# Nanobody variants at a helical surface of NrdR

The starting design was a 122-residue nanobody modelled against a mostly helical surface of the transcriptional repressor NrdR.

Target sequence: MKCPYCGDKETKVVDSRSYSDGNSIKRRRECDLCNKRFNTIEKIFNLPIVVIKKNGEVEEFDRNKIYQGIIRSLVKRSYVQNKVDEMIDEIEREILTNYDGKIHSNVLGDTILEKLFLFDEVAYIRFASVYNKFENLDSFLNTIKEVKKRKRKR

Starting binder: ELQLVESGGGLVQAGGSLTVSCAASGRDFRDYYMAWSRQAPGKERELVAGISLFGRTYYADTVKGRFTISRDNAKNTLYLQMNSLKPEDTAMYYCAASNHGLLGDLSPTDYWGQGTQVTVSG

Computed backbone of the complex, before any changes:
């Protein structure tokens, strides 16, 4: 692993810890040349997951795109970093086990929305507005009504 | 704490129909992914059907077209309508709830009921 500070190729692991409920390994690395430390995360690279688009095209599941969409919805919200990673790990497991590694894009979007609904209601609304940008105003208003109906009942 | 109580199990002839239900109490039923799992003697527990917060459903291949999961959030009740029953459907049927997703035997399920026995003769 190259040092991000000086570009030296000789970095060593000085600590390893379980991360995201055991789905990843967080490693502390130290550069042999400049002695600076940095963190890396090790995870499975080749999860056999594909997304089926509305037009029938198949694309590889991109965990980072999902992650960026979620954290964008959490701007100015309080959250714990590893809980977002756990959420995505849960989504990946659901795709692998319940959808045989192949999920339609609309079903994936609904799965993310359900996770966010439980996680942070504001983030849910933000994600829904971006995810559903091709839908009309009525569908957006219906989403807000459902959130309000749930809160009023509880 | 969410409490789950199944009912409606019993003895039924092959080709027959049966509905099992699960009454939930103690927490807001609407906040949970709900599922039916089953366990036959000497076999591992398997996910039969699941239903998300927003009504998205999942069925095991062995029950597709024969079983229907539904939820009534006003009554805090989960249902499994079982049609065209076969002897291999004989099992203890468990109601399960999770706020993690519709994950069967690979997910920690937060809550389980005690189960209701379904026996299919013939």
């Amino acid at each position: 692993m190259k040092c991000p500070y000086c570009g030296d190729k000789e970095t060593k692991v000085v600590d390893s810890r379980s991360y995201s409920d055991g789905n990843s390994i967080k490693r502390r690395r130290e550069c042999d040349l400049c002695n600076k430390r940095f963190n890396t995360i090790e995870k499975i690279f080749n999860l056999p997951i594909v997304v089926i688009k509305k037009n029938g095209e198949v694309e590889e599941f991109d965990r980072n795109k999902i992650y960026q969409g979620i954290i964008r919805s959490l701007v100015k919200r309080s959250y714990v970093q590893n809980k977002v990673d756990e959420m995505i790990d849960e989504i990946e497991r659901e795709i692998l086990t319940n959808y045989d590694g192949k999920i339609h894009s609309n079903v994936l979007g609904d799965t993310i929305l359900e996770k966010l609904f439980l996680f942070d209601e504001v983030a849910y609304i933000r994600f829904a507005s971006v995810y559903n940008k091709f839908e009309n105003l009525d569908s957006f208003l219906n989403t807000i009504k459902e959130v309000k109906k749930r809160k009023r009942k509880r | 704490e969410l409490q789950l109580v199944e009912s409606g199990g019993g003895l039924v002839q092959a080709g027959g129909s049966l509905t099992v239900s699960c009454a939930a109490s103690g927490r807001d039923f609407r906040d949970y992914y709900m599922a039916w799992s089953r366990q036959a003697p000497g076999k591992e527990r398997e996910l039969v059907a699941g239903i998300s917060l927003f009504g998205r459903t999942y069925y095991a291949d062995t029950v597709k077209g024969r079983f229907t999961i539904s939820r009534d959030n006003a009554k805090n009740t989960l249902y499994l309508q079982m049609n065209s029953l076969k002897p291999e459907d004989t099992a203890m049927y468990y109601c399960a709830a999770s706020n993690h997703g519709l994950l069967g035997d690979l997910s920690p399920t937060d809550y389980w009921g005690q189960g209701t026995q379904v026996t299919v003769s013939g």

Numbering runs sequentially along each chain rather than by an antibody scheme, and residues are the binder's unless marked as the target's. In CDR1, D28, R30 and D31 met the basic stretch of target R150, K153 and R154. Y33 and the CDR2 residues S52, F54 and R56 surrounded target E114, while L53 and F54 together covered target F117, L118 and Y124. CDR3 reached target K115 through H100 and target E94 through L103. All structures and outcomes described here, whether gains, losses or ties, were computed rather than measured.

Each variant was made from, and compared with, the best design so far, called the template.

## 1. R30S/D31N

R30 lay against target R150 and K153, and D31 formed a salt bridge with target R150. Replacing both with neutral residues was predicted to leave affinity about the same, and the template was kept. S30 only grazed target R150, while N31 rested on target R154. New packing between F54 and target R150 may have offset the lost bridge.

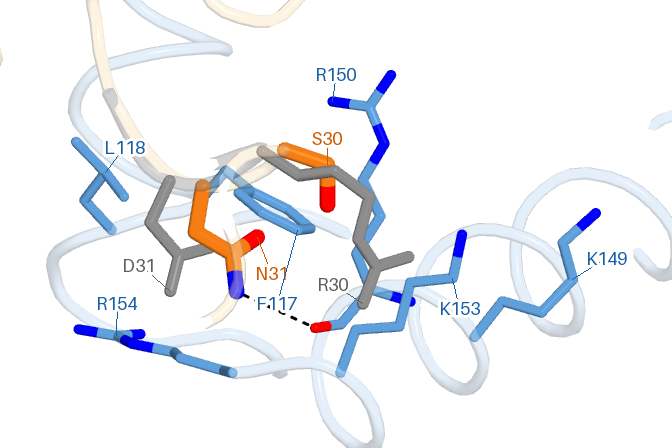
R30S/D31N near target R150, K153 and R154, with old side chains gray, new ones orange and target residues blue. The close-ups each come from a single predicted structure, whose polar contacts are dashed; the discussion ignores those that don't recur across predictions.

## 2. R30S

The same edit to R30, the neighbor of target R150 and K153, was made alone. It was computed to be roughly neutral and was not retained. Serine kept only a faint contact with target R150, suggesting that arginine's packing among like charges had offered little net benefit.

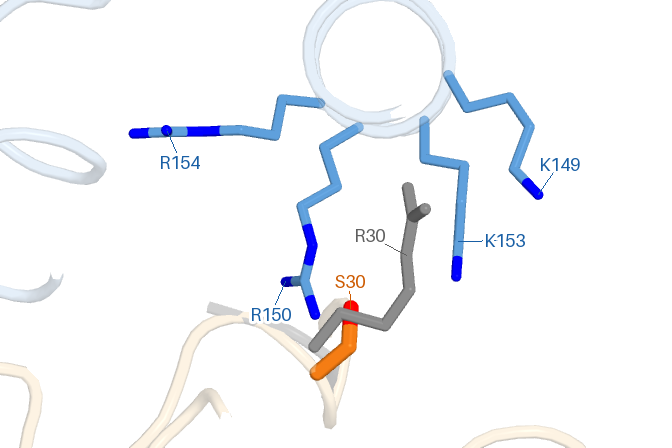
R30S beside target K149, R150, K153 and R154.

## 3. F54H

F54 packed against target E114, F117 and Y124 and made a backbone hydrogen bond to that glutamate. Histidine here was predicted to destabilize the complex severely. No reliable pose emerged, but the smaller, more polar ring probably suited this aromatic patch poorly.

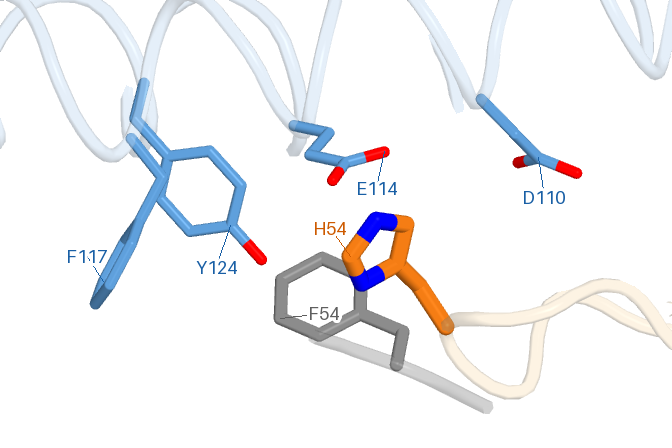
F54H with target D110, E114, F117 and Y124.

## 4. H100R

In CDR3, H100 made a backbone hydrogen bond to target K115. With arginine, expected affinity hardly moved, and the template stood. The bond, which needs no particular side chain, survived. R100 came near the like charge of target R93, perhaps cancelling a new salt bridge from D31 to target R154 and a backbone hydrogen bond from G104 to target N98.

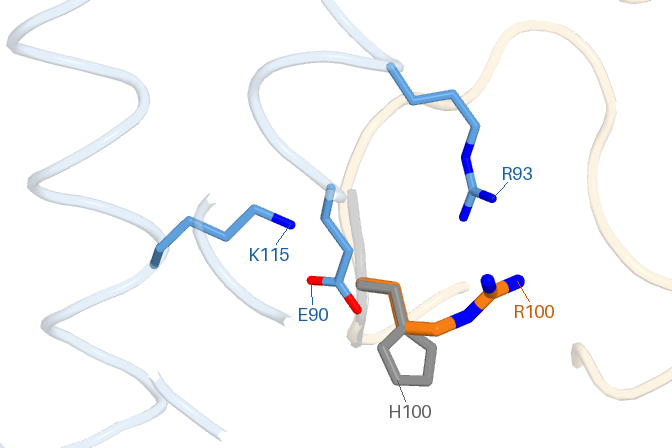
H100R near target E90, R93 and K115.

## 5. R30D/G101W

This variant reversed the charge of R30, next to target R150 and K153, and enlarged G101, which brushed target E94 and K115. The pair was computed to be highly unfavorable, and the binder could not be placed with confidence. Tryptophan may have crowded the interface or restricted the loop, although neither edit was tested alone.

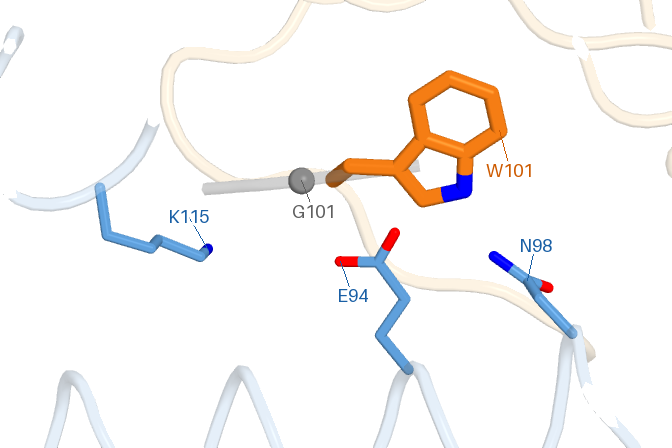
G101W laid onto the template's pose, with target E94, N98 and K115.

## 6. Y33K

Y33 in CDR1 both leaned on target E114 and hydrogen-bonded to it. Lysine was expected to reduce affinity sharply, and it gave no dependable pose. A flexible cation, though complementary to glutamate, apparently could not stand in for the rigid ring and its hydroxyl.

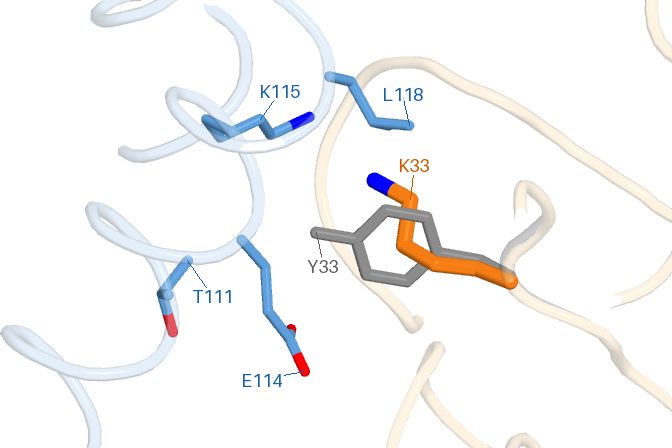
Y33K laid onto the template's pose, with target T111, E114, K115 and L118.

## 7. F54V/L106Y

F54 sat against target E114, F117 and Y124, whereas L106 in CDR3 had no lasting target contact. Together, the edits were predicted to destabilize the complex greatly, leaving its geometry uncertain. Valine plausibly lacked the reach and flat face of phenylalanine, but an effect of L106Y could not be excluded.

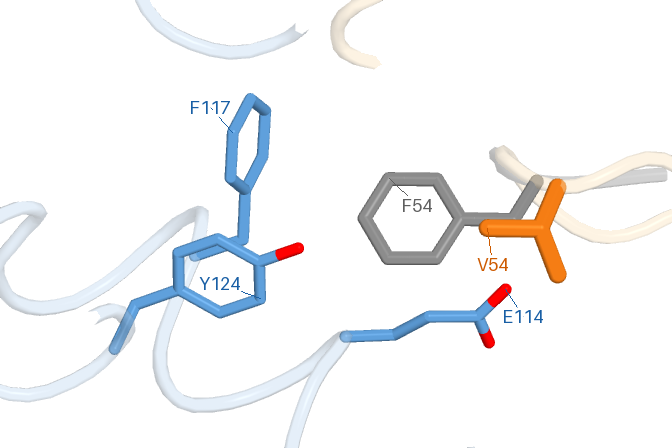
F54V laid onto the template's pose, with target E114, F117 and Y124.

## 8. L102I/P108R

In CDR3, L102 lightly touched target E94 and N98, and P108 had no consistent partner. The pair was predicted to stabilize the complex and became the template. I102 packed against target E90, R93 and E94, R108 formed salt bridges with target D21 and E90, and L103 gained contact with target N98. Closer packing, charge pairing or both could have accounted for the gain.

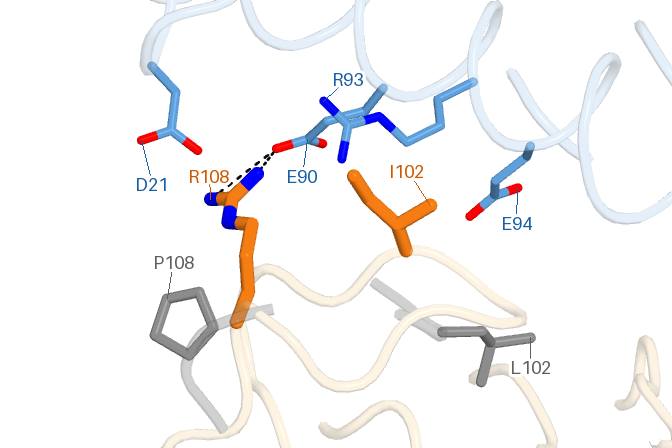
L102I/P108R with target D21, E90, R93 and E94, the old binder laid onto the new pose.

## 9. D31R/I102L

D31, bridged to target R150, had its charge reversed, and I102, against target E90, R93 and E94, returned to leucine. This combination was expected to enhance affinity, and both edits were carried forward. R31 formed a salt bridge with target E121, lay against target L118 and hydrogen-bonded to its backbone. L102 kept isoleucine's partners, while L103 lost its packing and R108 its bridge to target D21. The new contacts pointed to R31 as the likelier contributor, though it was not isolated.

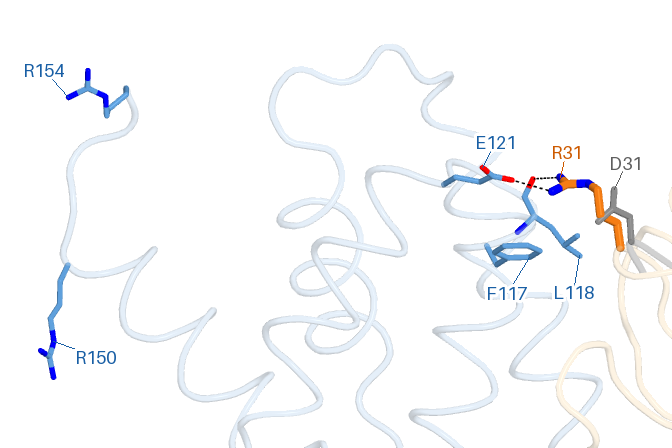
D31R among target F117, L118, E121, R150 and R154.

## 10. Y33R/G101Y

In this template, Y33 hydrogen-bonded to target E114 and contacted target L118, while G101 made a backbone hydrogen bond to target K115. Changing both was computed to be strongly unfavorable. R33 bridged to target E94 and E114 but approached the positive target K115. Y101 lay on target R93 and E94, and R56 lost its packing on target T111. The added salt bridges seemingly could not repay the loss of the ring at position 33, the glycine's hydrogen bond, or both.

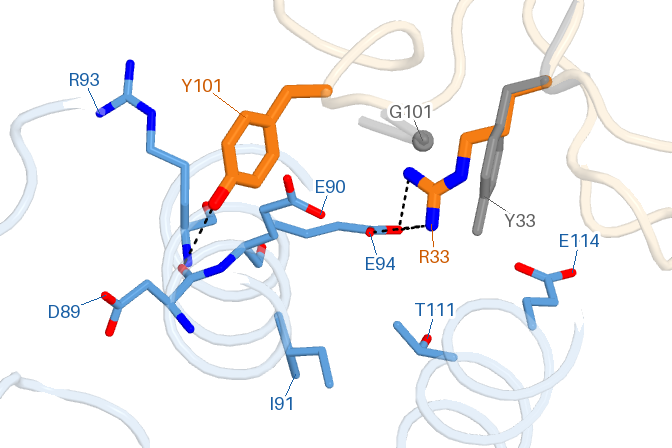
Y33R/G101Y with target R93, E94, T111 and E114, the old binder laid onto the new pose.

## 11. F54R/R108K

F54 now covered target L113, E114, F117 and Y124, and R108 paired with target E90 close to target R93. A large reduction in affinity was expected from these edits, and no trustworthy pose was obtained. Since R108K preserved charge, placing arginine on the largely nonpolar patch seemed the more probable cause.

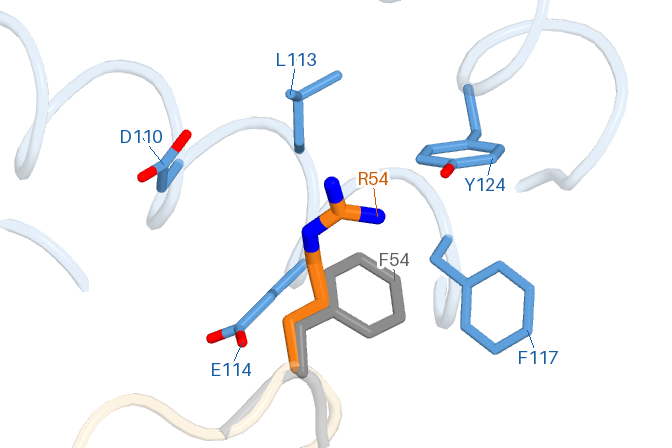
F54R laid onto the template's pose, with target L113, E114, F117 and Y124.

## 12. F54Y/D105W

F54, on the patch around target F117 and Y124, gained a hydroxyl, and tryptophan replaced D105, which skimmed target R93, T97 and N98. The variant was predicted to destabilize the complex markedly. Without a credible pose, the cost of burying a hydroxyl could not be distinguished from that of adding bulk to CDR3.

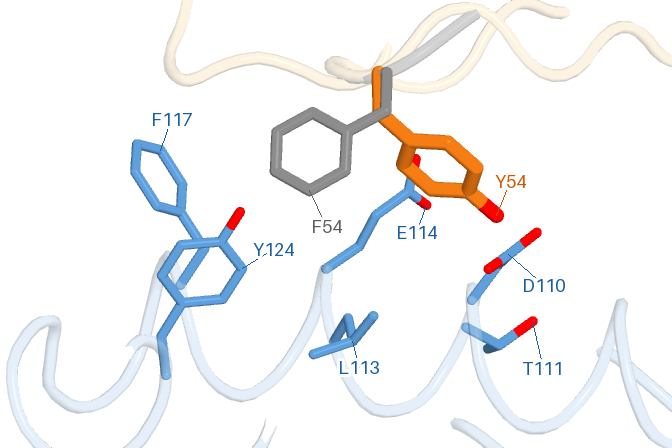
F54Y laid onto the template's pose, with target D110, L113, E114, F117 and Y124.

## 13. L53F/F54W

Adjacent CDR2 residues were enlarged: L53, on target F117 and L118, and F54, on target L113, E114, F117 and Y124. The result was computed to be very unfavorable, and its contacts could not be assigned reliably. Both side chains remained hydrophobic, which suggested that size and shape mattered at one or both positions.

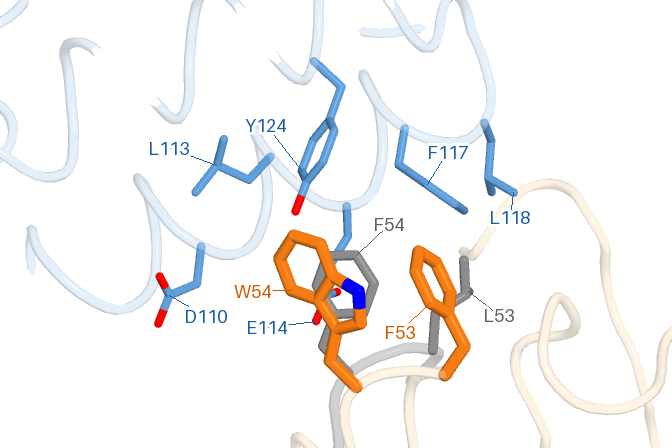
L53F/F54W with target L113, E114, F117, L118 and Y124.

## 14. G104Y

G104 in CDR3 made only glancing contact with target N98. Tyrosine left the predicted stability essentially unchanged and was not adopted. Its ring lay across target R93, E94 and T97, and L53 gained packing on target E114. The contacts did not explain why this broader footprint brought no benefit.

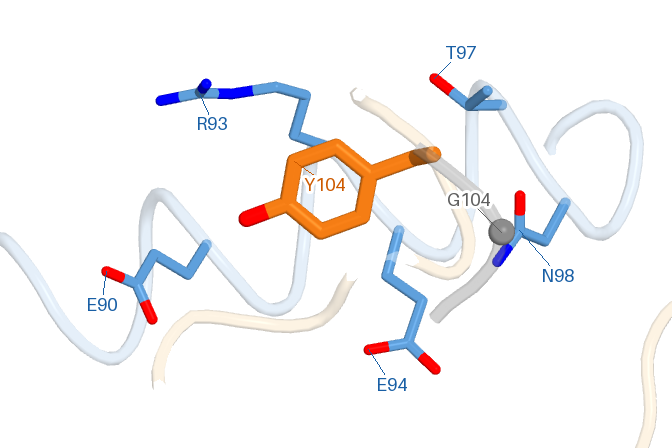
G104Y beside target R93, E94, T97 and N98.

## 15. L103F/D105N

L103 was loosely in touch with target E94 and N98, as was D105 with target R93, T97 and N98. The edits were computed to be about neutral, so the template remained. F103 settled against target N98 and L53 against target E114, while N105 had no persistent partner. These positions appeared tolerant, unless opposing effects cancelled.

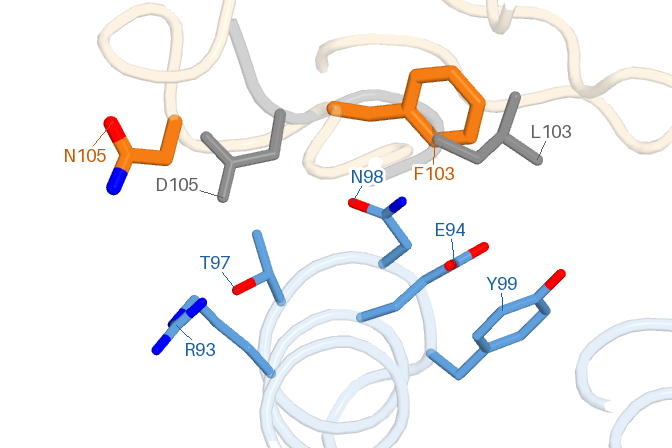
L103F/D105N near target R93, E94, T97, N98 and Y99.

## 16. R31N/L102T

Smaller polar residues replaced R31, which engaged target L118 and E121, and L102, which rested on target E90, R93 and E94. The pair was expected to reduce affinity. N31 scarcely reached target F117 and L118, and T102 retained only target E94. Hydrogen bonds from R56 to target Y99 and from H100 to target K115 also disappeared. Lost reach at either edited position probably outweighed the contacts gained by L53 with target E114 and by L103 with target E94.

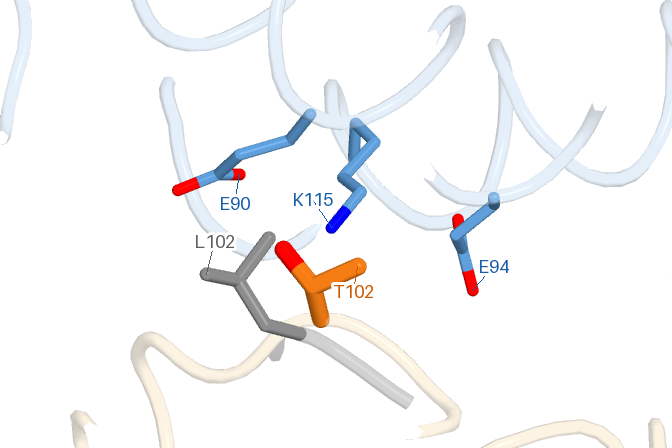
L102T with target E90, E94 and K115, the old binder laid onto the new pose.

## 17. Y58I

Y58 in CDR2 lay against target N98. Isoleucine was predicted to stabilize the complex and entered the template. It packed on the same residue, so the contacts offered no clear explanation, although a compact side chain may have fitted there more easily.

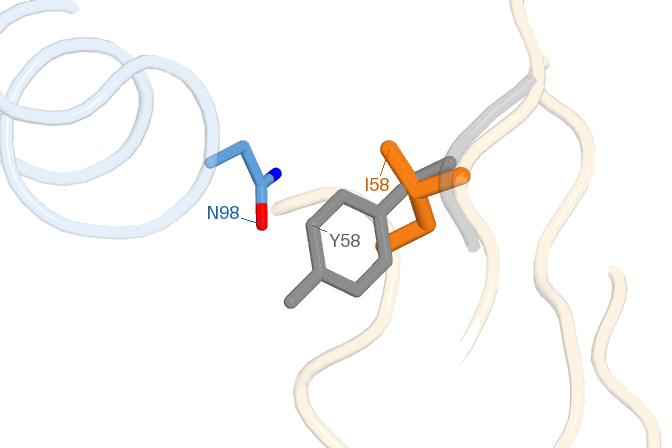
Y58I next to target N98.

## 18. L102I

In the updated template, L102 packed only against target R93. Restoring isoleucine was computed to be favorable, and the edit was kept. I102 spanned target E90, R93 and E94. Branching nearer the backbone probably positioned it better against the aliphatic portions of these charged side chains.

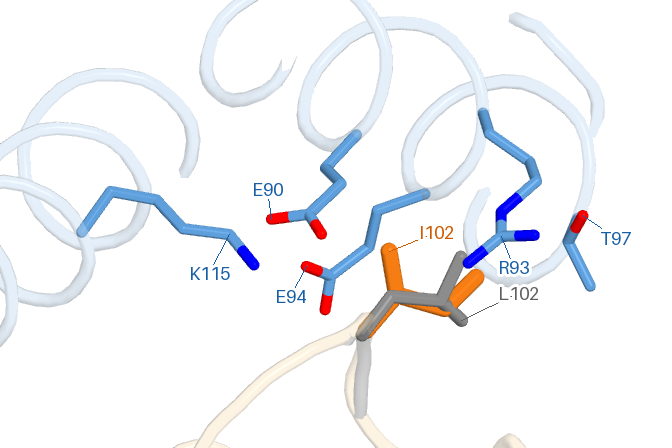
L102I with target E90, R93 and E94, the old binder laid onto the new pose.

## The resulting design

Variant 18 was the best overall. It differed from the start by D31R/Y58I/L102I/P108R, was predicted to form a far more stable complex, and had a confidently modelled interface.

Final binder: ELQLVESGGGLVQAGGSLTVSCAASGRDFRRYYMAWSRQAPGKERELVAGISLFGRTIYADTVKGRFTISRDNAKNTLYLQMNSLKPEDTAMYYCAASNHGILGDLSRTDYWGQGTQVTVSG

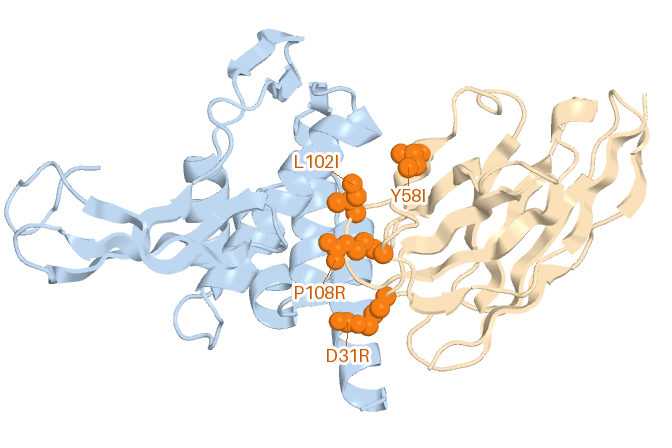
The whole final complex, with the target pale blue, the binder pale orange and side chains that differ from the start as orange spheres.

## What the predictions favored at this site

The modelled interface centered on target E114 and the nonpolar patch of target L113, F117, L118 and Y124. The predictions favored L53 and F54 over that patch, with S52 hydrogen-bonding to target E114 and R56 bridging target E94 and E114. Evidence was strongest for phenylalanine at position 54. L53 was changed only alongside it, and S52 and R56 were never varied.

Around this center, single edits supported isoleucine at position 58, against target N98, and at position 102, against target E90, R93 and E94. Paired edits supported long cationic side chains at position 31, reaching target E121, and position 108, reaching target D21 or E90. Positions 30, 100 and 103 to 105 accepted some changes without predicted gain, even when contacts were added.

The predictions argued most strongly against replacing F54, whether with smaller, larger, polar or charged residues, although only histidine was tested alone. They also disfavored a cation in place of Y33, even though that tyrosine was not among the final contacts. On the less certain evidence of paired edits, they favored avoiding bulky aromatics at G101 and short polar side chains at positions 31 and 102.